# Binder substitutions against a phage head-tail adaptor

The target is a phage head-tail adaptor: MAKRANAGELRTKIMVFDLPRDEHGEVELGPDGYPASEPVNVFGEEKTRYCKWVNAWGSEVYTARQAGVTEPATLTLRYTPLITTTCIIYRGTDPKPYEVISVNDVENRHAWLEVKVQRKGAVR

The starting binder is: SDALRAFMRSTGYDLDENGDPPIELDDPEEAEEILRRFREAASGSAEDQLAKSKELIAWLEASPNRDHEKVIELIDALESFVDEAERQQ

Structure prediction before any mutation:
């Protein structure tokens, strides 16, 4: 059973970006059929959220490499509907982008999320 | 009860028996001000509660106690409420 995070363990700041979406959840498109804008911070300009960030280690790294996944990590944070599998996440001031593999609402209670991420574009 | 407290309870935030956040700071004046602002945010219409919750978040983020464990927990719960309330608009 994964331990629920508490505030003392939520020490990693993240920013989360995605393409703007309309009221129906669809990406806002320009007249050419491409996204109307660049990705934006889903929480608002320059906003961050605290999370627990745990990099994969040991056999998890080996198994992930066999599946072609690089630099996998699991994030734990308070529930938000704004993180989805199309989001890109940055850790602190590190410019490396992480893509979201999955978002799990723990026990479906809207209390805690577990978000699995991997390094975007990390080839070689 | 109100929409803010109901949401916080349903998502596992431990409000006390009076419906207040469990704020235990070394600065009792700031602790009292947090409670006053929280009670204001928990009153009025749903629209008022959303606006007041955003104001409380901003005030807490500017506080010297921003990184205190209980303040982080309160901010996170308020942000969760705001995100869900705005999604439902």
């Amino acid at each position: 059973m994964a331990k629920r995070a508490n505030a003392g363990e939520l020490r990693t700041k993240i920013m989360v970006f995605d393409l703007p979406r309309d009221e129906h959840g669809e990406v806002e498109l320009g007249p050419d059929g491409y996204p109307a804008s660049e990705p934006v911070n889903v929480f608002g300009e320059e906003k961050t959220r605290y999370c627990k960030w745990v990099n994969a280690w040991g056999s998890e790294v080996y198994t992930a490499r066999q599946a072609g996944v690089t630099e996998p990590a699991t994030l734990t944070l308070r529930y938000t509907p704004l993180i989805t599998t199309t989001c890109i996440i940055y850790r602190g001031t590190d410019p490396k982008p992480y893509e979201v593999i999955s978002v799990n609402d723990v026990e479906n209670r809207h209390a805690w999320l577990e978000v699995k991420v991997q390094r975007k574009g990390a080839v070689r | 009860s109100d929409a803010l407290r109901a949401f916080m309870r349903s998502t596992g935030y431990d409000l006390d028996e009076n419906g207040d956040p469990p704020i235990e700071l070394d600065d009792p004046e700031e602790a009292e001000e947090i409670l006053r602002r929280f009670r204001e945010a928990a009153s009025g219409s749903a629209e008022d509660q959303l606006a007041k919750s955003k104001e409380l978040i901003a005030w807490l983020e500017a506080s010297p106690n921003r990184d205190h464990e209980k303040v982080i927990e309160l901010i996170d719960a308020l942000e969760s409420f705001v995100d869900e309330a705005e999604r439902q608009q």

All structures and binding outcomes here are computed predictions, not measurements.

## Helix 1 and the charged face of helix 4

Think of the first step, S10E/T11N, as a large downgrade to predicted binding. In the starting design, which remains the parent, T11 on helix 1 makes a backbone hydrogen bond to target R78 and rests against target H110 and A111, while S10 grazes target R109. The variant has no reliable modelled placement. Asparagine may fit poorly where the branched threonine sits, but the two substitutions cannot be separated.

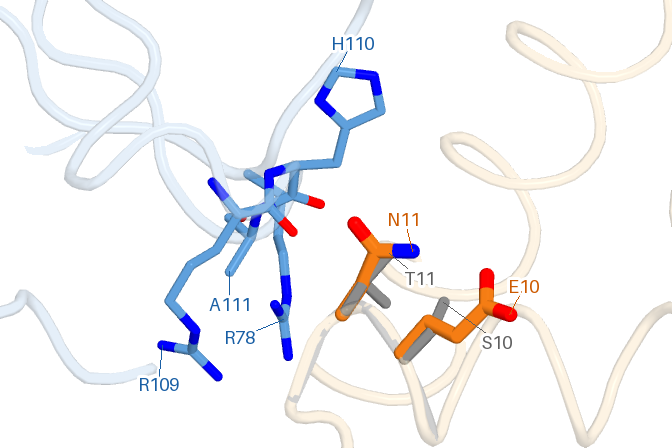
S10E/T11N laid onto the parent's pose, with old side chains in gray, new ones in orange and target R78, R109, H110 and A111 in blue. Throughout, dashed lines are the polar contacts of just the one model drawn; only those that persist from model to model count as bonds in the text.

The E69L/R87E variant's predicted affinity seems lower than the parent's. Early in helix 4, E69 lies against target A7, whereas leucine only brushes target R11. At the far end, residue 87 still meets target P81. Binder T11 also loses target H110, and the hydrogen bond from binder E84 moves from target Y79 to H110. Removing an acid near R11 may contribute to the loss.

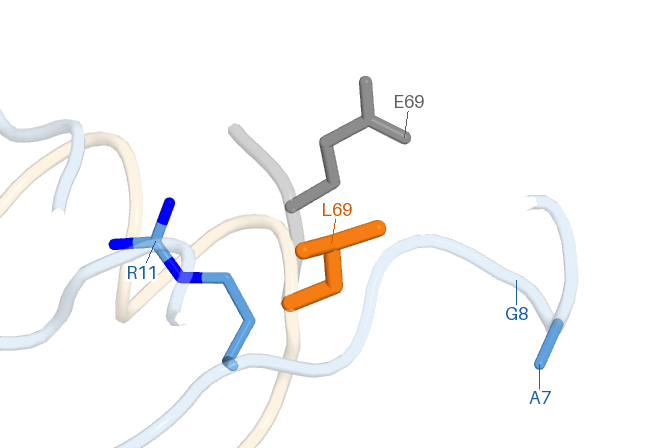
E69L beside target A7, G8 and R11.

The D27E/E79L variant is predicted to engage the target far less strongly than the parent does. Loop residue D27 has no lasting target contact, but E79 on helix 4 lies along target R49 and forms a salt bridge with it. Leucine cannot pair with that charge, which may be why no dependable complex emerges.

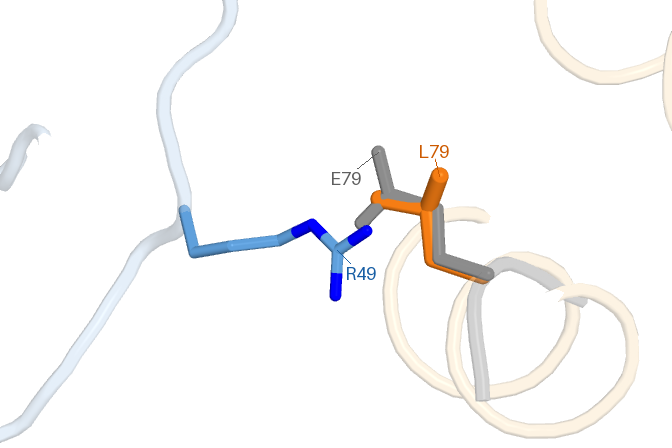
E79L beside target R49.

If the binder undergoes Y13L/D83H, its complex is expected to form far less readily. Loop residue Y13 only skims target R78. D83 on helix 4 does much more: it forms a salt bridge with target R49, hydrogen-bonds to T80 and nestles against P81 and L82. The variant's position is uncertain, plausibly because histidine is larger and lacks the negative charge.

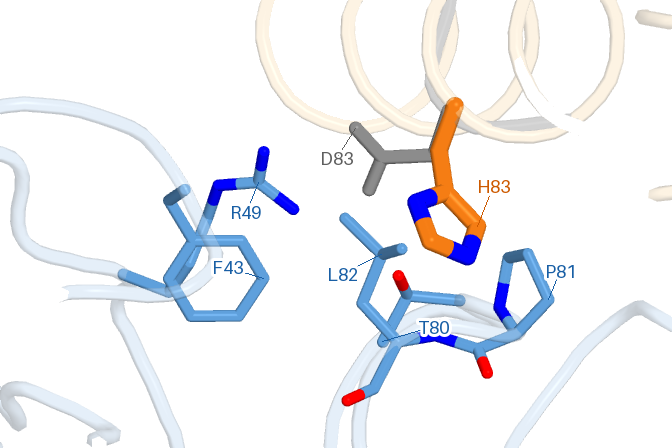
D83H laid onto the parent's pose, among target F43, R49, T80, P81 and L82.

Variant E79D/R87T is modelled as a compromised binder. The shorter acid keeps the salt bridge to target R49, and threonine still meets target P81. The visible loss is elsewhere, in the hydrogen bond from binder E84 to target Y79, so contacts at the substituted sites do not explain the result.

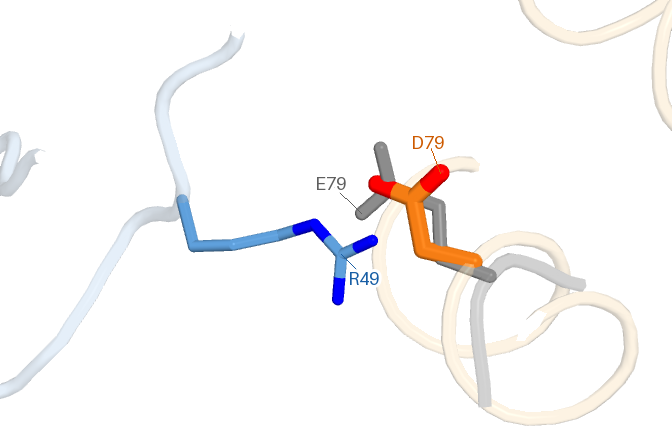
E79D beside target R49.

## Helix 4 and the loop before it

Modelling suggests that, upon D67E/E84I, the binder gains a great deal of affinity, and this variant becomes the parent. In the loop, the longer E67 keeps the hydrogen bond to target Y50 and adds a salt bridge to target K13. On helix 4, residue 84 trades a hydrogen bond to target Y79 for packing against the rings of Y79 and H110. Longer reach, nonpolar contact or both may account for the gain.

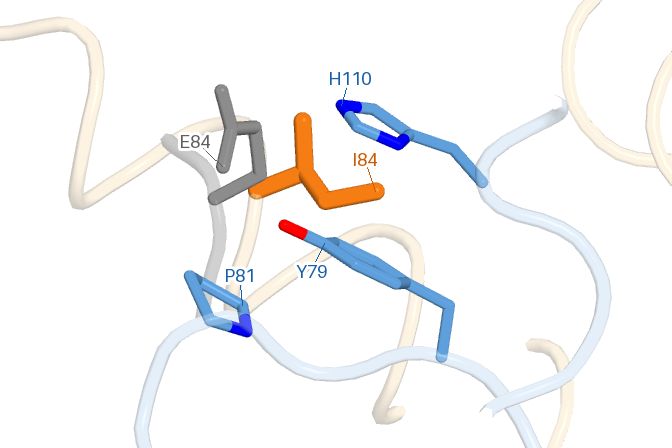
E84I beside target Y79, P81 and H110.

Think of D76L/A77V as an upgrade to predicted binding, and both helix 4 substitutions carry forward. D76 lies against target R78, whereas leucine settles against target L10 and Y50, a surface likely to suit a nonpolar side chain. A77 has no stable contact, and valine just reaches target R78. Binder T11 adds a hydrogen bond to target R78 and binder E67 a salt bridge to target R11, while binder R66 leaves target Y50.

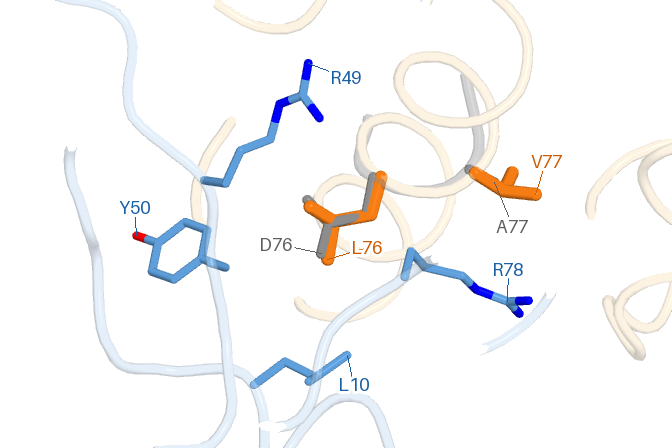
D76L/A77V beside target L10, R49, Y50 and R78.

The D14Q/D83L variant's computed affinity appears far lower than the parent's. Loop residue D14 makes no consistent target contact, while leucine at 83 can replace neither the salt bridge to target R49 nor the hydrogen bond to target T80. No clear binding arrangement results, suggesting that similar size is not enough at this polar site.

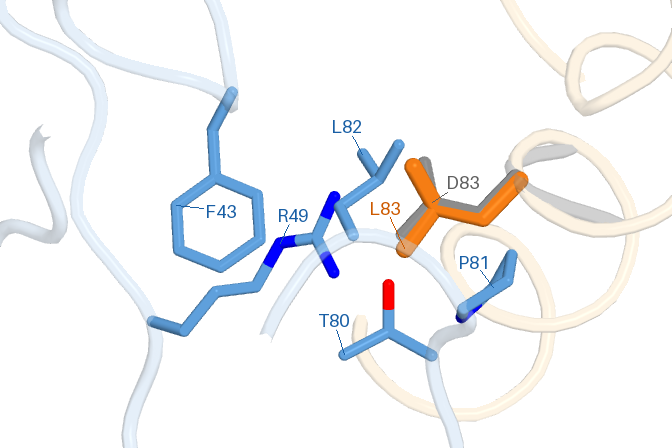
D83L laid onto the parent's pose, among target F43, R49, T80, P81 and L82.

The L76Y/R87I variant is predicted to engage the target less strongly than the parent does. Tyrosine keeps target L10 and Y50 and adds R78, while I87 touches target L82 as well as P81. However, binder E67 loses its salt bridges to target R11 and K13 and its hydrogen bond to Y50. The bulkier ring may shift the binder, adding packing at the expense of the loop's polar contacts.

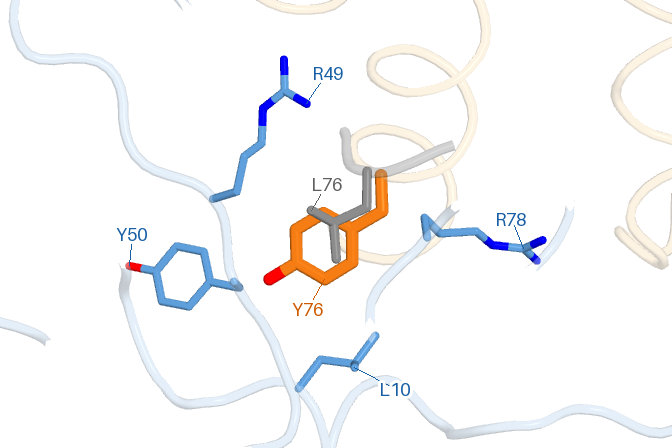
L76Y beside target L10, R49, Y50 and R78.

## Along helix 4

If the binder undergoes S80I/D83F, the complex is expected to form far less readily. In the parent, S80 hydrogen-bonds to the backbone of target Y79, and D83 bonds to target T80 and R49. Both replacements are bulky and have no polar side-chain group, which probably explains why the variant cannot be placed reliably.

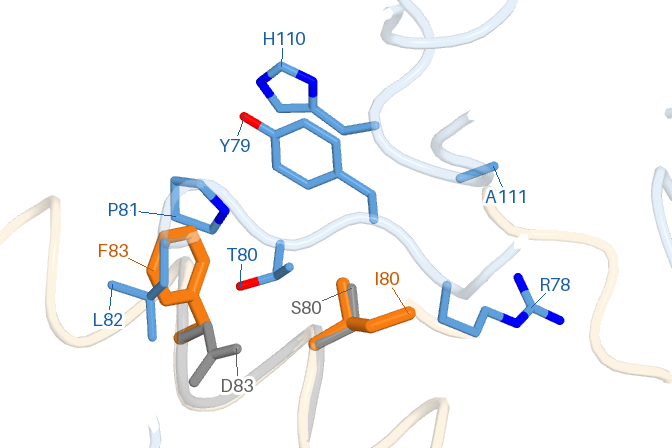
S80I/D83F laid onto the parent's pose, near target R78, Y79, T80, P81, L82, H110 and A111.

Variant E69Q/D83P behaves in prediction as a severely compromised binder. Glutamine removes the charge from the residue facing target A7. Proline removes the acid that pairs with target R49 and may also distort helix 4. The modelled complex is too uncertain to show new contacts.

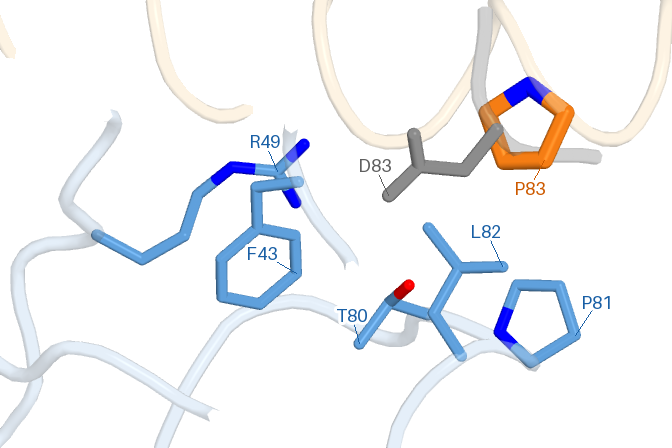
D83P laid onto the parent's pose, among target F43, R49, T80, P81 and L82.

Modelling suggests that, upon I84V/R87E, the binder retains about the same affinity, and the parent is kept. The smaller valine holds target Y79 but loses H110, and residue 87 stays against target P81 despite its reversed charge. Unless the two effects cancel, both positions have some latitude.

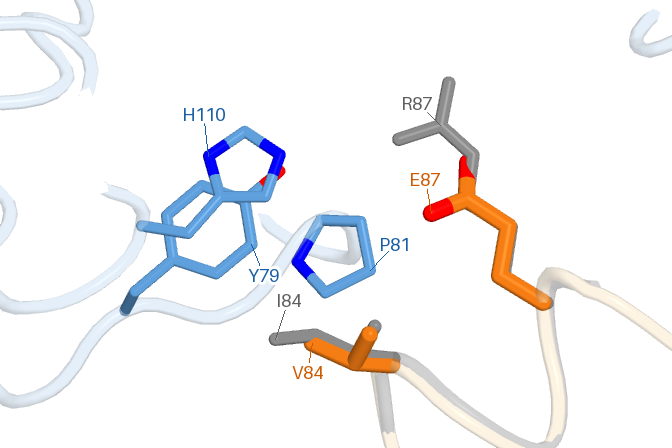
I84V/R87E beside target Y79, P81 and H110.

## The loop after helix 1 and the middle of helix 4

Think of G12W/L76P as a large downgrade to predicted binding. G12 lightly touches target R78 from a loop that may need glycine's flexibility or small size. Proline replaces the leucine resting on target L10 and Y50, and it tends to break a helix. Either could explain the absence of a settled placement.

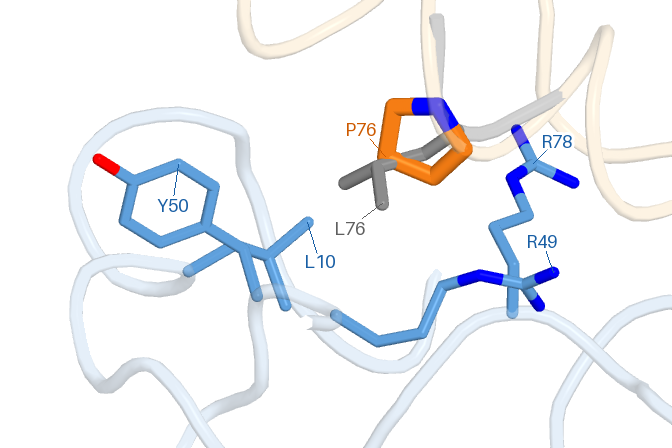
L76P laid onto the parent's pose, beside target L10, R49, Y50 and R78.

The G12Q/V77D variant's predicted affinity seems far lower than the parent's. Both original residues graze target R78. Q12 instead brushes target A2, K3, R4 and R109, and D77 forms salt bridges with target R4 and R78. Meanwhile, binder L76 loses target Y50 and binder I84 loses target H110. The new charge pairs apparently do not make up for lost packing or possible loop strain.

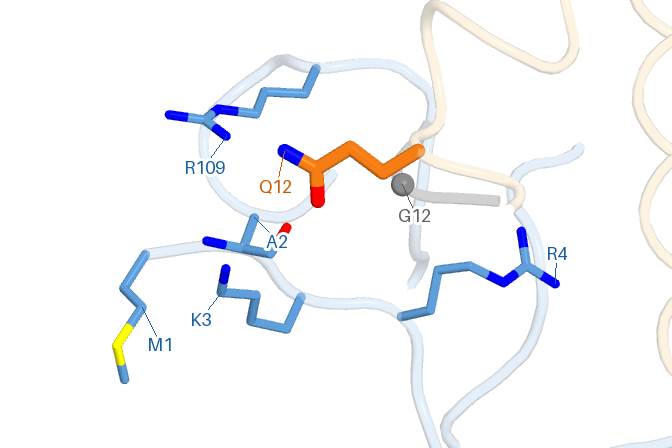
G12Q near target M1, A2, K3, R4 and R109.

## The acids of helix 4 and their neighbours

The E69D/R87A variant is predicted to engage the target more strongly than the parent does, and becomes the new parent. D69 keeps the contact with target A7 and adds a salt bridge to target R11. Alanine at 87 gives up most of the contact with target P81, while binder D83 gains packing against target T80. The shorter acid may be better placed for R11, though removing the arginine could also help.

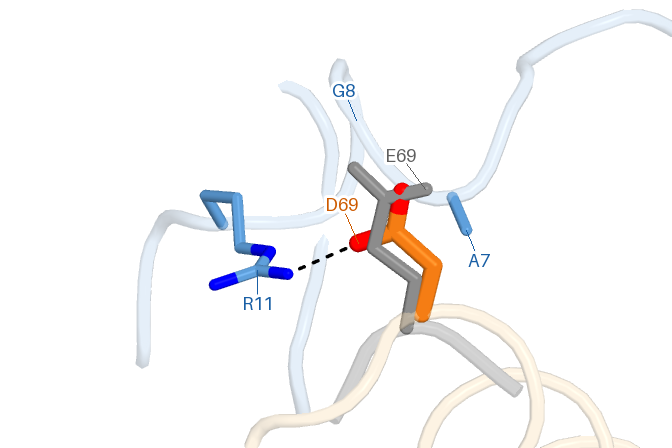
E69D beside target A7, G8 and R11.

If the binder undergoes E79Y/I84G, the complex is expected to form far less readily. Tyrosine still lies along target R49, but without the salt bridge. Glycine gives up the packing against target Y79 and H110, only skims P81, and may loosen the helix. Binder L76 also loses target L10, so the disturbance seems to spread.

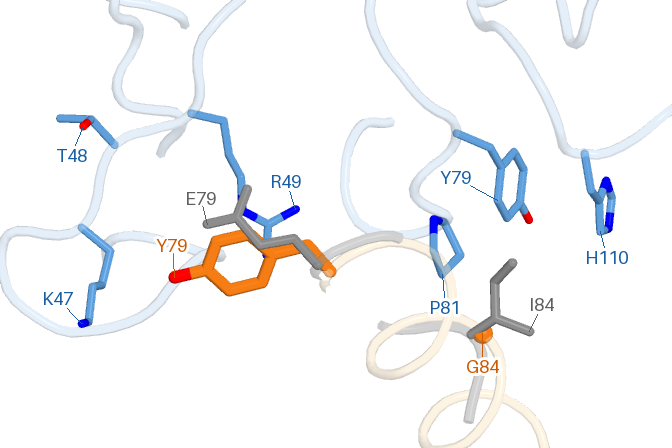
E79Y/I84G near target K47, T48, R49, Y79, P81 and H110.

Variant E79W/D83F is modelled as a severely compromised binder. Large aromatic side chains replace both acids that pair with target R49, and no trustworthy complex results. Aromatic rings can stack on arginine, but here they appear to be no substitute for charge.

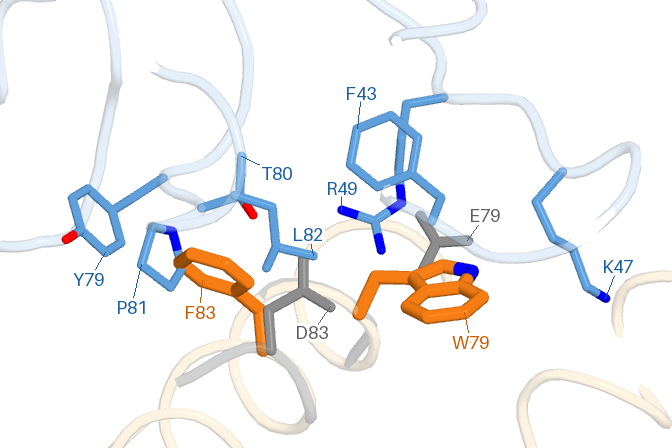
E79W/D83F laid onto the parent's pose, near target F43, K47, R49, Y79, T80, P81 and L82.

Modelling suggests that, upon D69S/D83K, the binder loses a great deal of affinity. Serine cannot keep the salt bridge to target R11, and lysine brings a positive charge to the site facing target R49. The variant has no well-defined placement, consistent with lost attraction and added repulsion.

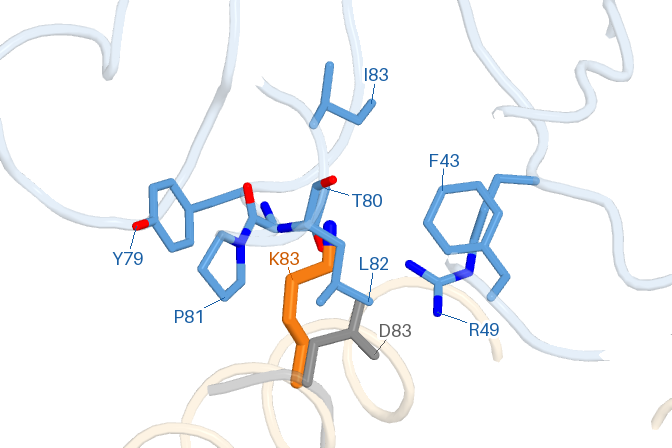
D83K laid onto the parent's pose, among target F43, R49, Y79, T80, P81, L82 and I83.

## What the target wants from a binder

The best design carries D67E/E69D/D76L/A77V/E84I/R87A. Its interface is modelled with confidence, and it is predicted to bind far better than the starting design.

Its sequence is: SDALRAFMRSTGYDLDENGDPPIELDDPEEAEEILRRFREAASGSAEDQLAKSKELIAWLEASPNREHDKVIELILVLESFVDIAEAQQ

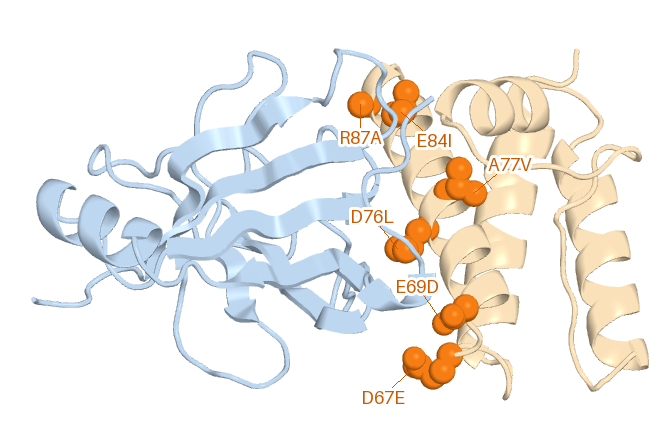
The whole final complex, with the target in pale blue, the binder in pale orange and side chains that differ from the start as orange spheres.

Every step pairs two substitutions, so preferences at single positions are inferences. The predictions favor acids opposite the target's basic residues. In the best design, binder E79 and D83 pair with target R49, binder D69 with target R11, binder E73 with target K3, and binder E61 with target K47. The case for D83 is the most consistent, since every variant replacing it fares far worse.

Among these charges, the predictions favor medium-sized aliphatic side chains. Binder I72 lies against target R11 and Y50, binder L76 against target L10, Y50 and R78, and binder I84 against target Y79 and H110. Valine appears tolerable at 84, and alanine is enough at 87. Hydrogen bonds complete the interface, from binder T11 to target R78, binder E67 to target R11 and Y50, and binder S80 to the backbone of target Y79.

The predictions disfavor replacing the binder's acids at 69, 79 and 83 with neutral or positive residues, putting proline or glycine in helix 4, and adding bulk at G12. They also caution against extra contacts, such as those from tyrosine at 76 or aspartate at 77, that come with the loss of existing ones.